# An antibody Fv against a putative pre-16S rRNA nuclease

The target was a putative pre-16S rRNA nuclease from Gammaproteobacteria.

Target sequence: MTSTIRAMAFDFGTKRIGIAFGQSLTQTSEPIPEITARDGIPDWQEIEKLLNEWQPDVLVTGLPLNMDGTSNAMCQRARKFARRLHGRFGLPSHVWDERLSSEAAKEEQPAHNYKQSAVDSLAACYILTSWFYNDMPNDPA

Starting Fv, numbered sequentially along each chain: VH: QVQLVQSGAEVKKPGASVKVSCKAFGYTATRRFTHWVRQAPGQGLEWVGWIFFGLDETNYAQKFQGRVTMTRDTSISTAYMELSRLRSDDTAVYYCARNVNGKRYKYIWGQGTMVTVSS VL: DIQMTQSPSSVSASVGDRVTIACRASESYDIVLNWYQQRPGKAPQLLIYAVDELASGVPSRFSGSGSGTDFTLTINSLQPEDFATYYCQQNSPSSYTFGGGTKLEIK

Computed backbone of the complex, before any changes:
Amino acid sequence: MTSTIRAMAFDFGTKRIGIAFGQSLTQTSEPIPEITARDGIPDWQEIEKLLNEWQPDVLVTGLPLNMDGTSNAMCQRARKFARRLHGRFGLPSHVWDERLSSEAAKEEQPAHNYKQSAVDSLAACYILTSWFYNDMPNDPA
Amino acid sequence: QVQLVQSGAEVKKPGASVKVSCKAFGYTATRRFTHWVRQAPGQGLEWVGWIFFGLDETNYAQKFQGRVTMTRDTSISTAYMELSRLRSDDTAVYYCARNVNGKRYKYIWGQGTMVTVSS
Amino acid sequence: DIQMTQSPSSVSASVGDRVTIACRASESYDIVLNWYQQRPGKAPQLLIYAVDELASGVPSRFSGSGSGTDFTLTINSLQPEDFATYYCQQNSPSSYTFGGGTKLEIK
Repeated sequence: MTSTIRAMAFDFGTKRIGIAFGQSLTQTSEPIPEITARDGIPDWQEIEKLLNEWQPDVLVTGLPLNMDGTSNAMCQRARKFARRLHGRFGLPSHVWDERLSSEAAKEEQPAHNYKQSAVDSLAACYILTSWFYNDMPNDPA
Repeated sequence: QVQLVQSGAEVKKPGASVKVSCKAFGYTATRRFTHWVRQAPGQGLEWVGWIFFGLDETNYAQKFQGRVTMTRDTSISTAYMELSRLRSDDTAVYYCARNVNGKRYKYIWGQGTMVTVSS
Repeated sequence: DIQMTQSPSSVSASVGDRVTIACRASESYDIVLNWYQQRPGKAPQLLIYAVDELASGVPSRFSGSGSGTDFTLTINSLQPEDFATYYCQQNSPSSYTFGGGTKLEIK
């Protein structure tokens, strides 16, 4: 027996960060407008505002692993971003292997159903929905 | 004011288990870590693990994997740490610590629980 | 687990001095780091989080800096209440590791 888990997911990039929010009960997610970053560093006040508004219990950041499962420089930066979220805001912060994102999640949220401003955060939706579909694995950054 | 009150001192023999409690008074929020940190007499700090109340999620230091279990009872705002197969080098003060709401991070700490393991 | 090495293990200083305490991680620039102050007989208190952010109620004479594997805590213009033991801690959600501590004593 578990209560509903509120989660926010991040599609990390060095210039832009995609964002999604969802709840475990429905196993769905919705895009939030992306935020800008400078060399992977966002305006932390913008993130704080989103956390205060949406009140997630847990944070999830995608890892853009190579298709063979090996890490790369962007994976290291994404993991550091996830650790900074934890260190600054005091929430559980997980990583999610983006290769494991479900085709079912993409089929339920196809890009053509969304305004262009939301499309830039759909990768974050796929991360979050797939994380829900896999029972919210405990993979701390 | 938020306050963490820990259970009293324990004296145990090697091979036994101990369960320390940490009850929060004043303010209870569901999105909180409770960390457990120990300090042997005259020694530095050592992180044992954390439990997050919102998800019943735990994470333990590698040294304690297989010997520590952290649980919680949200109805009474209490976290627990149980350490099994005790050895003399587990003798330490065990602290709980929990973050508190605010614009900047603030941690409150329990008073510490002395656990003495001796034959 | 990542090891954290603090130096010096102790330092003597006078009120008004500037003191710098170093902390080195055994690997990786992925470190996010906290600093704690512990007075004798008391529980530790969070001083700095996320490398350089002051915790609630911490005076501005404290500052943190660093990146990669090398981090510092600086105390400008020491006050009598600053004589304590200081610990660094790498804090990722997967693993937390404290440094060995630096005892700051009055000269």

All structures and outcomes described here were predicted by computation, and none was measured.

## Light-chain loops near target K80, R83 and H86

Trial 1 changed S to W at light position 92, in CDR-L3, where the serine rested against target R83. The mutation was predicted to be strongly deleterious relative to the starting design, which remained the incumbent. The complex could not be modelled reliably, so a lack of room for the indole ring was only a guess.

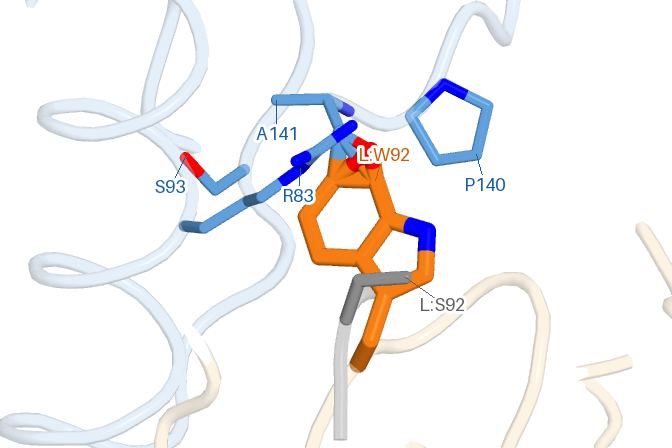
S (gray) to W (orange) at light position 92, with target R83, S93, P140 and A141 in blue. The close-ups each come from a single predicted structure, whose polar contacts are dashed; the text counts only contacts that most of the models share.

Trial 2 changed P to L at light position 93, whose ring lay against target R83, H86, P140 and A141. This was expected to hurt badly. No dependable binding geometry emerged, but leucine may have lacked the compact shape or backbone restraint that proline supplied.

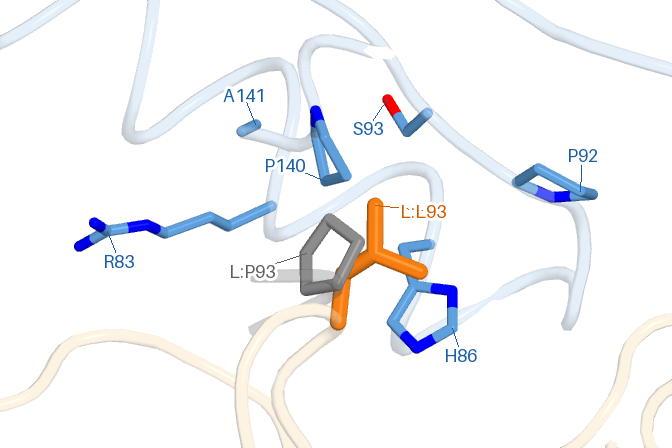
P to L at light position 93, with target R83, H86, P140 and A141.

Trial 3 changed Y to H at light position 96, a hydrogen-bond partner of target H86. The swap was predicted to be neutral, and the incumbent stayed. Histidine kept the bond, suggesting that either polar ring could serve. Elsewhere, heavy R31 and T58 lost hydrogen bonds to target P56 and N138, respectively, and light S92 left target R83, at no evident net cost.

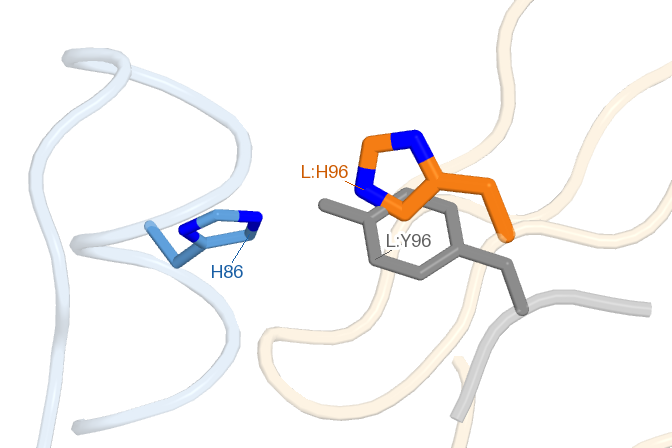
Y to H at light position 96, with target H86.

Trial 4 changed D to Q at light position 30, in CDR-L1, where the aspartate grazed target K80. It was expected to hurt and was not kept. The resulting placement was uncertain, though removing a negative charge near this basic helix was a plausible cause.

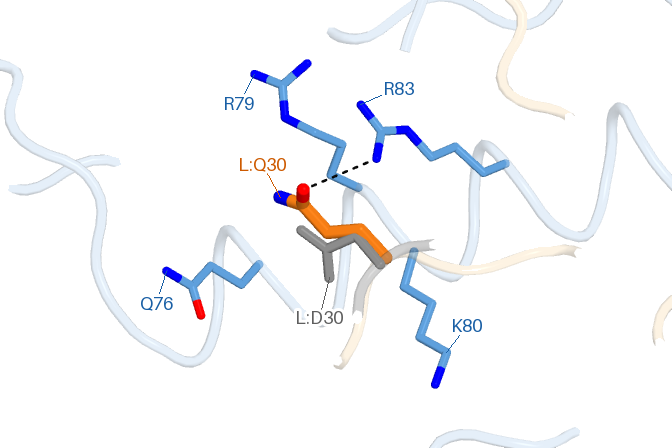
D to Q at light position 30, with target Q76, R79, K80 and R83.

Trial 5 changed P to I at light position 93, again replacing the ring among target R83, H86, P140 and A141. The effect was predicted to be severely deleterious, so proline stayed. There was no trustworthy structure to inspect, but a branched side chain may have suited the loop poorly.

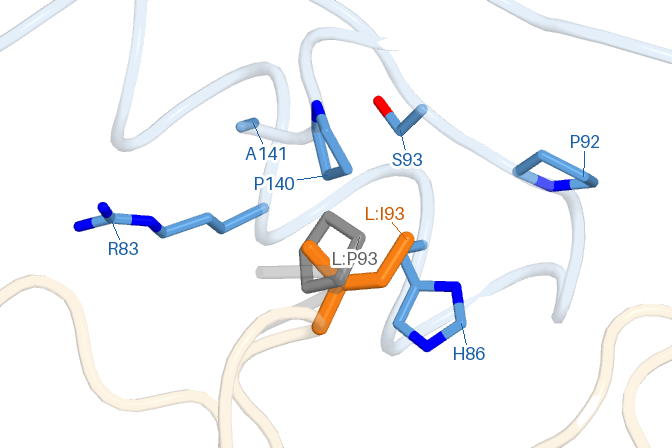
P to I at light position 93, with target R83, H86, P140 and A141.

## CDR-H2 near target I5

Trial 6 changed G to L at heavy position 54, where glycine had no consistent target contact. The mutation was predicted to be beneficial and entered the incumbent. Leucine reached target I5 and D57, and light D30 settled against target K80, although heavy R31 lost its hydrogen bond to the target P56 backbone. The gain probably came from burying more nonpolar surface around target I5, which heavy L55 already touched.

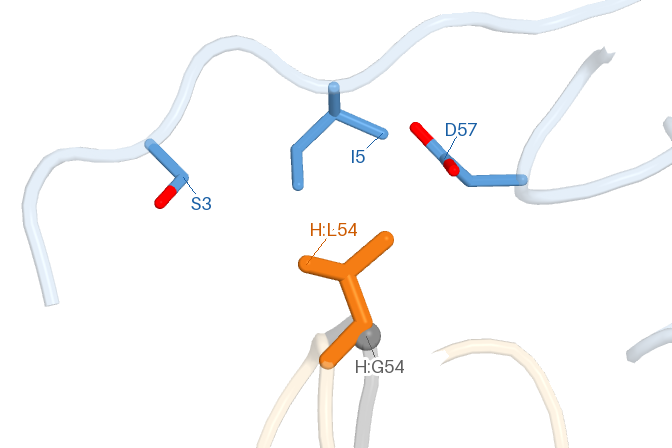
G to L at heavy position 54, with target S3, I5 and D57.

## CDR-L3 near target H86 and G87

Trial 7 changed N to T at light position 91, which only brushed target H86. This was expected to help greatly, and it was carried forward alongside heavy L54. Threonine made just glancing contact with target H86 and G87, but neighboring light S92 gained a hydrogen bond to target R83. Threonine's own contacts did not explain so large a gain; it may have acted by positioning the loop.

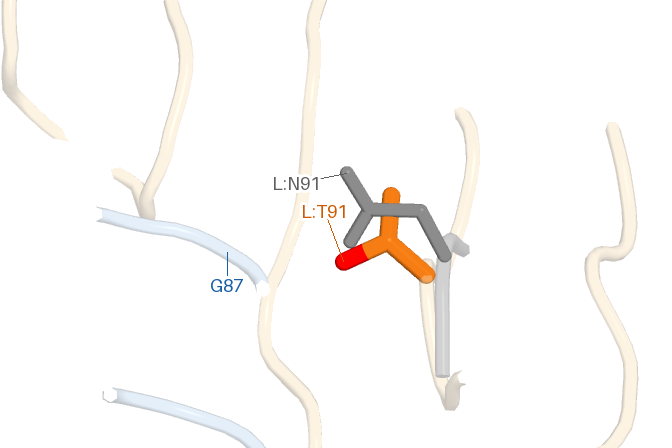
N to T at light position 91, with target G87.

## CDR-H1 near target Q55 to D57

Trial 8 changed R to T at heavy position 31. In the incumbent, this arginine hydrogen-bonded to the side chain of target Q55 and the backbones of Q55 and P56, and formed a salt bridge with target D57. The replacement was predicted to be highly deleterious and was dropped. Threonine still touched D57 but made none of those polar interactions, presumably because it was short and uncharged. Light S92 also lost its bond to target R83, and new contacts, including a salt bridge from light D30 to target R84, did not compensate.

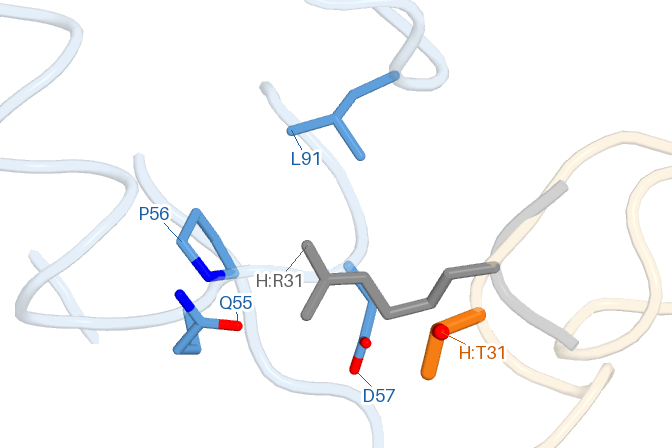
R to T at heavy position 31, with target Q55, P56, D57 and L91.

## CDR-L3 between target R83 and the target's C-terminus

Trial 9 changed S to D at light position 92, which by then hydrogen-bonded to target R83 and the backbone of target A141. It was expected to hurt considerably, and the incumbent stood. Despite its complementary charge, aspartate only skimmed R83 and made neither bond. Together with the tryptophan result, this suggested that serine's small size and hydroxyl mattered more than charge pairing.

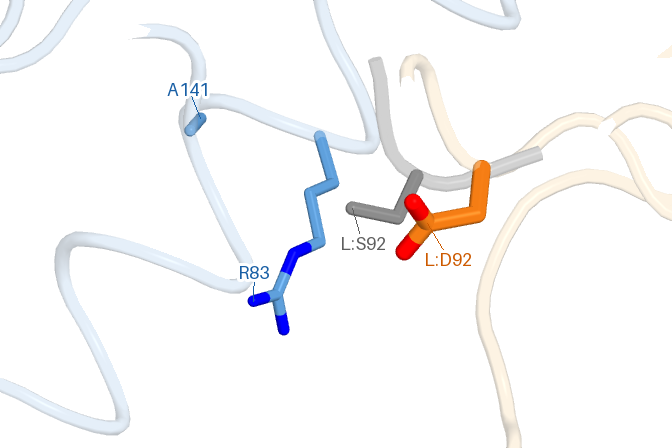
S to D at light position 92, with target R83 and A141.

Trial 10 repeated P to I at light position 93 in the updated incumbent, where proline still met target R83, H86, P140 and A141. Again it was predicted to be strongly deleterious and was discarded. Isoleucine contacted target H86, S93 and P140 but not R83 or A141, and light S92 lost its bond to R83, consistent with an altered loop shape.

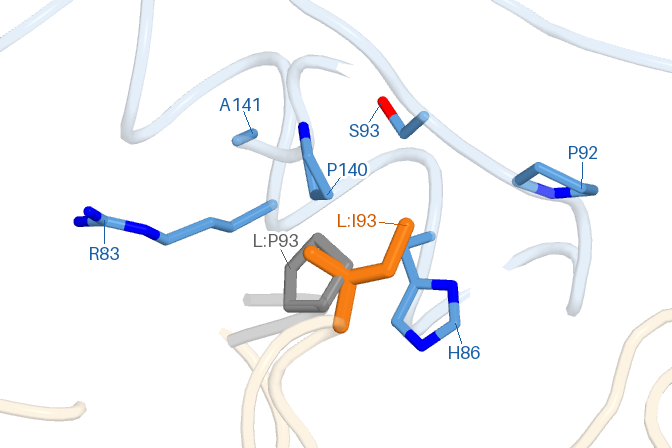
P to I at light position 93, with target R83, H86, S93, P140 and A141.

Trial 11 changed S to D at light position 94, which leaned on target P140. Expected to hurt severely, the mutation was left out. Aspartate found no lasting partner, light P93 parted from target P140, and light S92 disengaged from target R83. Repulsion from the target's nearby terminal carboxylate was one possible cause.

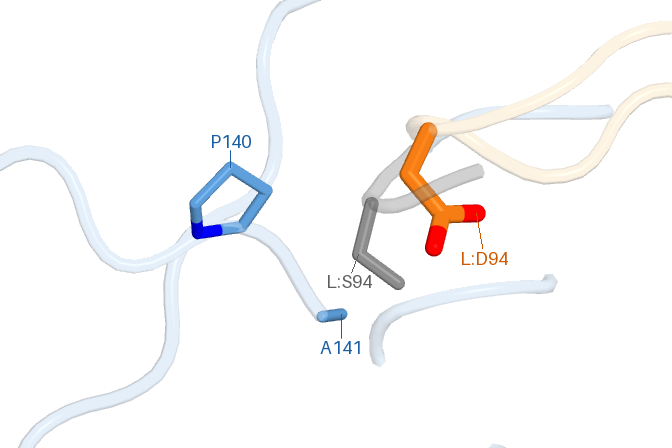
S to D at light position 94, with target P140 and A141.

## The light chain along target K80 to R88

Trial 12 changed D to I at light position 30, which now sat against target K80. This was predicted to be markedly deleterious, and aspartate was retained. Isoleucine still touched K80, and heavy R104 reached target F89, but hydrogen bonds to target Q55 and R83 and the light Y49 contact with target R88 disappeared. As with glutamine, the missing negative charge was a likely factor.

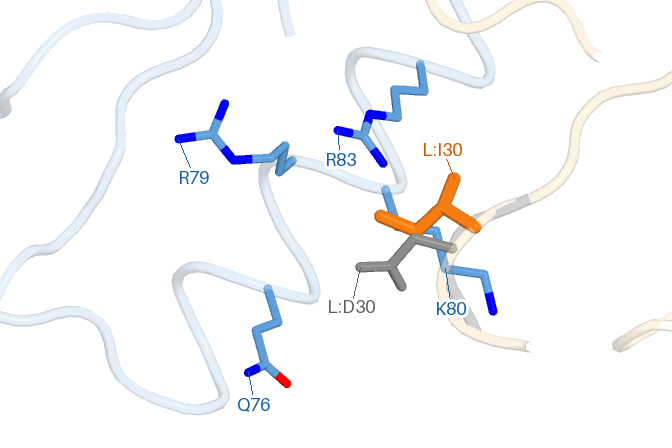
D to I at light position 30, with target Q76, R79, K80 and R83.

Trial 13 changed P to E at light position 93, amid target R83, H86, P140 and A141. Glutamate was expected to hurt greatly and was not adopted. It kept only a faint contact with H86, the Fv shifted on the target, and hydrogen bonds to target Q55 and R83 were lost. Charged and nonpolar replacements had now both fared poorly, pointing to a need for proline's shape.

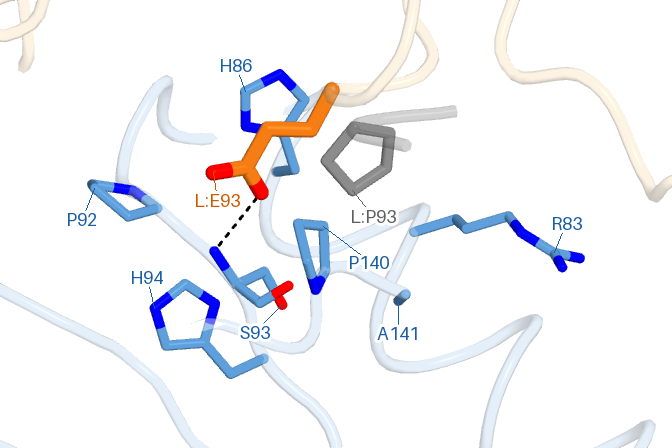
P to E at light position 93, with target R83, H86, P140 and A141.

Trial 14 changed Y to R at light position 49, a framework site whose tyrosine lay against target R88. The mutation was predicted to be very deleterious, leaving the incumbent unchanged. Arginine hydrogen-bonded to the R88 backbone instead, while light A50 lost contact with R88 and light S92 lost its bond to target R83. An aromatic ring probably suited this basic spot better than another positive charge.

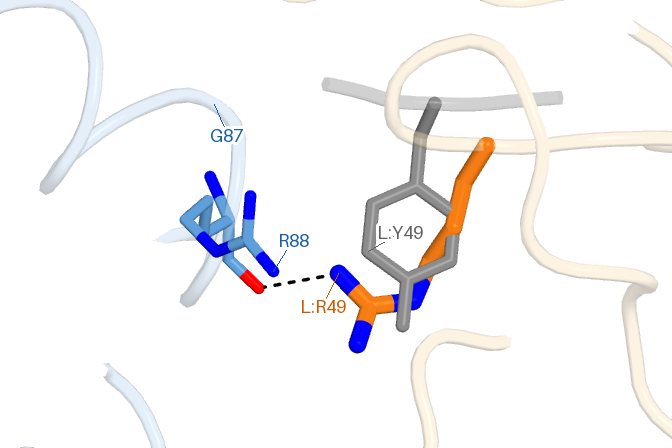
Y to R at light position 49, with target G87 and R88.

## The whole interface

The best design came from trial 7 and combined G to L at heavy position 54 with N to T at light position 91. Together they were predicted to be highly beneficial relative to the start, with moderate confidence in the modelled interface.

Final Fv: VH: QVQLVQSGAEVKKPGASVKVSCKAFGYTATRRFTHWVRQAPGQGLEWVGWIFFLLDETNYAQKFQGRVTMTRDTSISTAYMELSRLRSDDTAVYYCARNVNGKRYKYIWGQGTMVTVSS VL: DIQMTQSPSSVSASVGDRVTIACRASESYDIVLNWYQQRPGKAPQLLIYAVDELASGVPSRFSGSGSGTDFTLTINSLQPEDFATYYCQQTSPSSYTFGGGTKLEIK

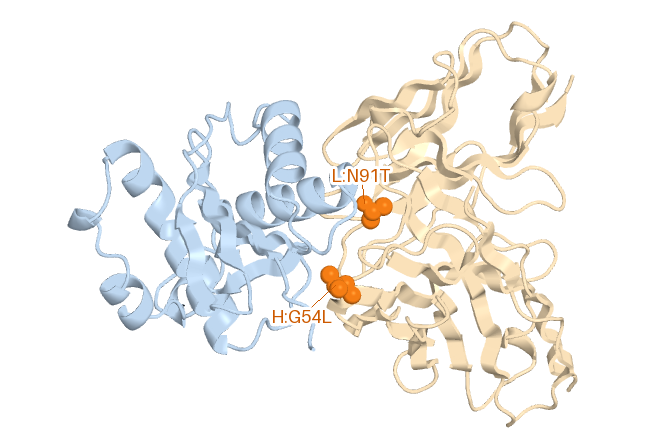
The final complex, with the target pale blue, the Fv pale orange, and the mutated heavy L54 and light T91 side chains as orange spheres.

On the heavy chain, the predictions favored a long, positive hydrogen-bond donor at position 31 for target Q55 to D57, and leucine at 54 beside target I5. Heavy F33, F52 and L55 supplied further nonpolar contacts but were never varied.

On the light chain, they favored a compact CDR-L3 with T91, S92, P93 and S94, and either Y or H at 96 to bond with target H86. The target's basic helix was best matched by an acid at light 30 and an aromatic ring at light 49, with the untested light D52 and E53 forming salt bridges to target R88.

The predictions argued against replacing light P93, putting tryptophan at light 92 or aspartate at light 92 or 94, neutralizing light D30 or heavy R31, and placing arginine opposite target R88. The hydrogen bond from light S92 to target R83 appeared with the largest gain and vanished in every later setback, so it looked worth preserving, although it may have been a sign of good fit as much as a cause.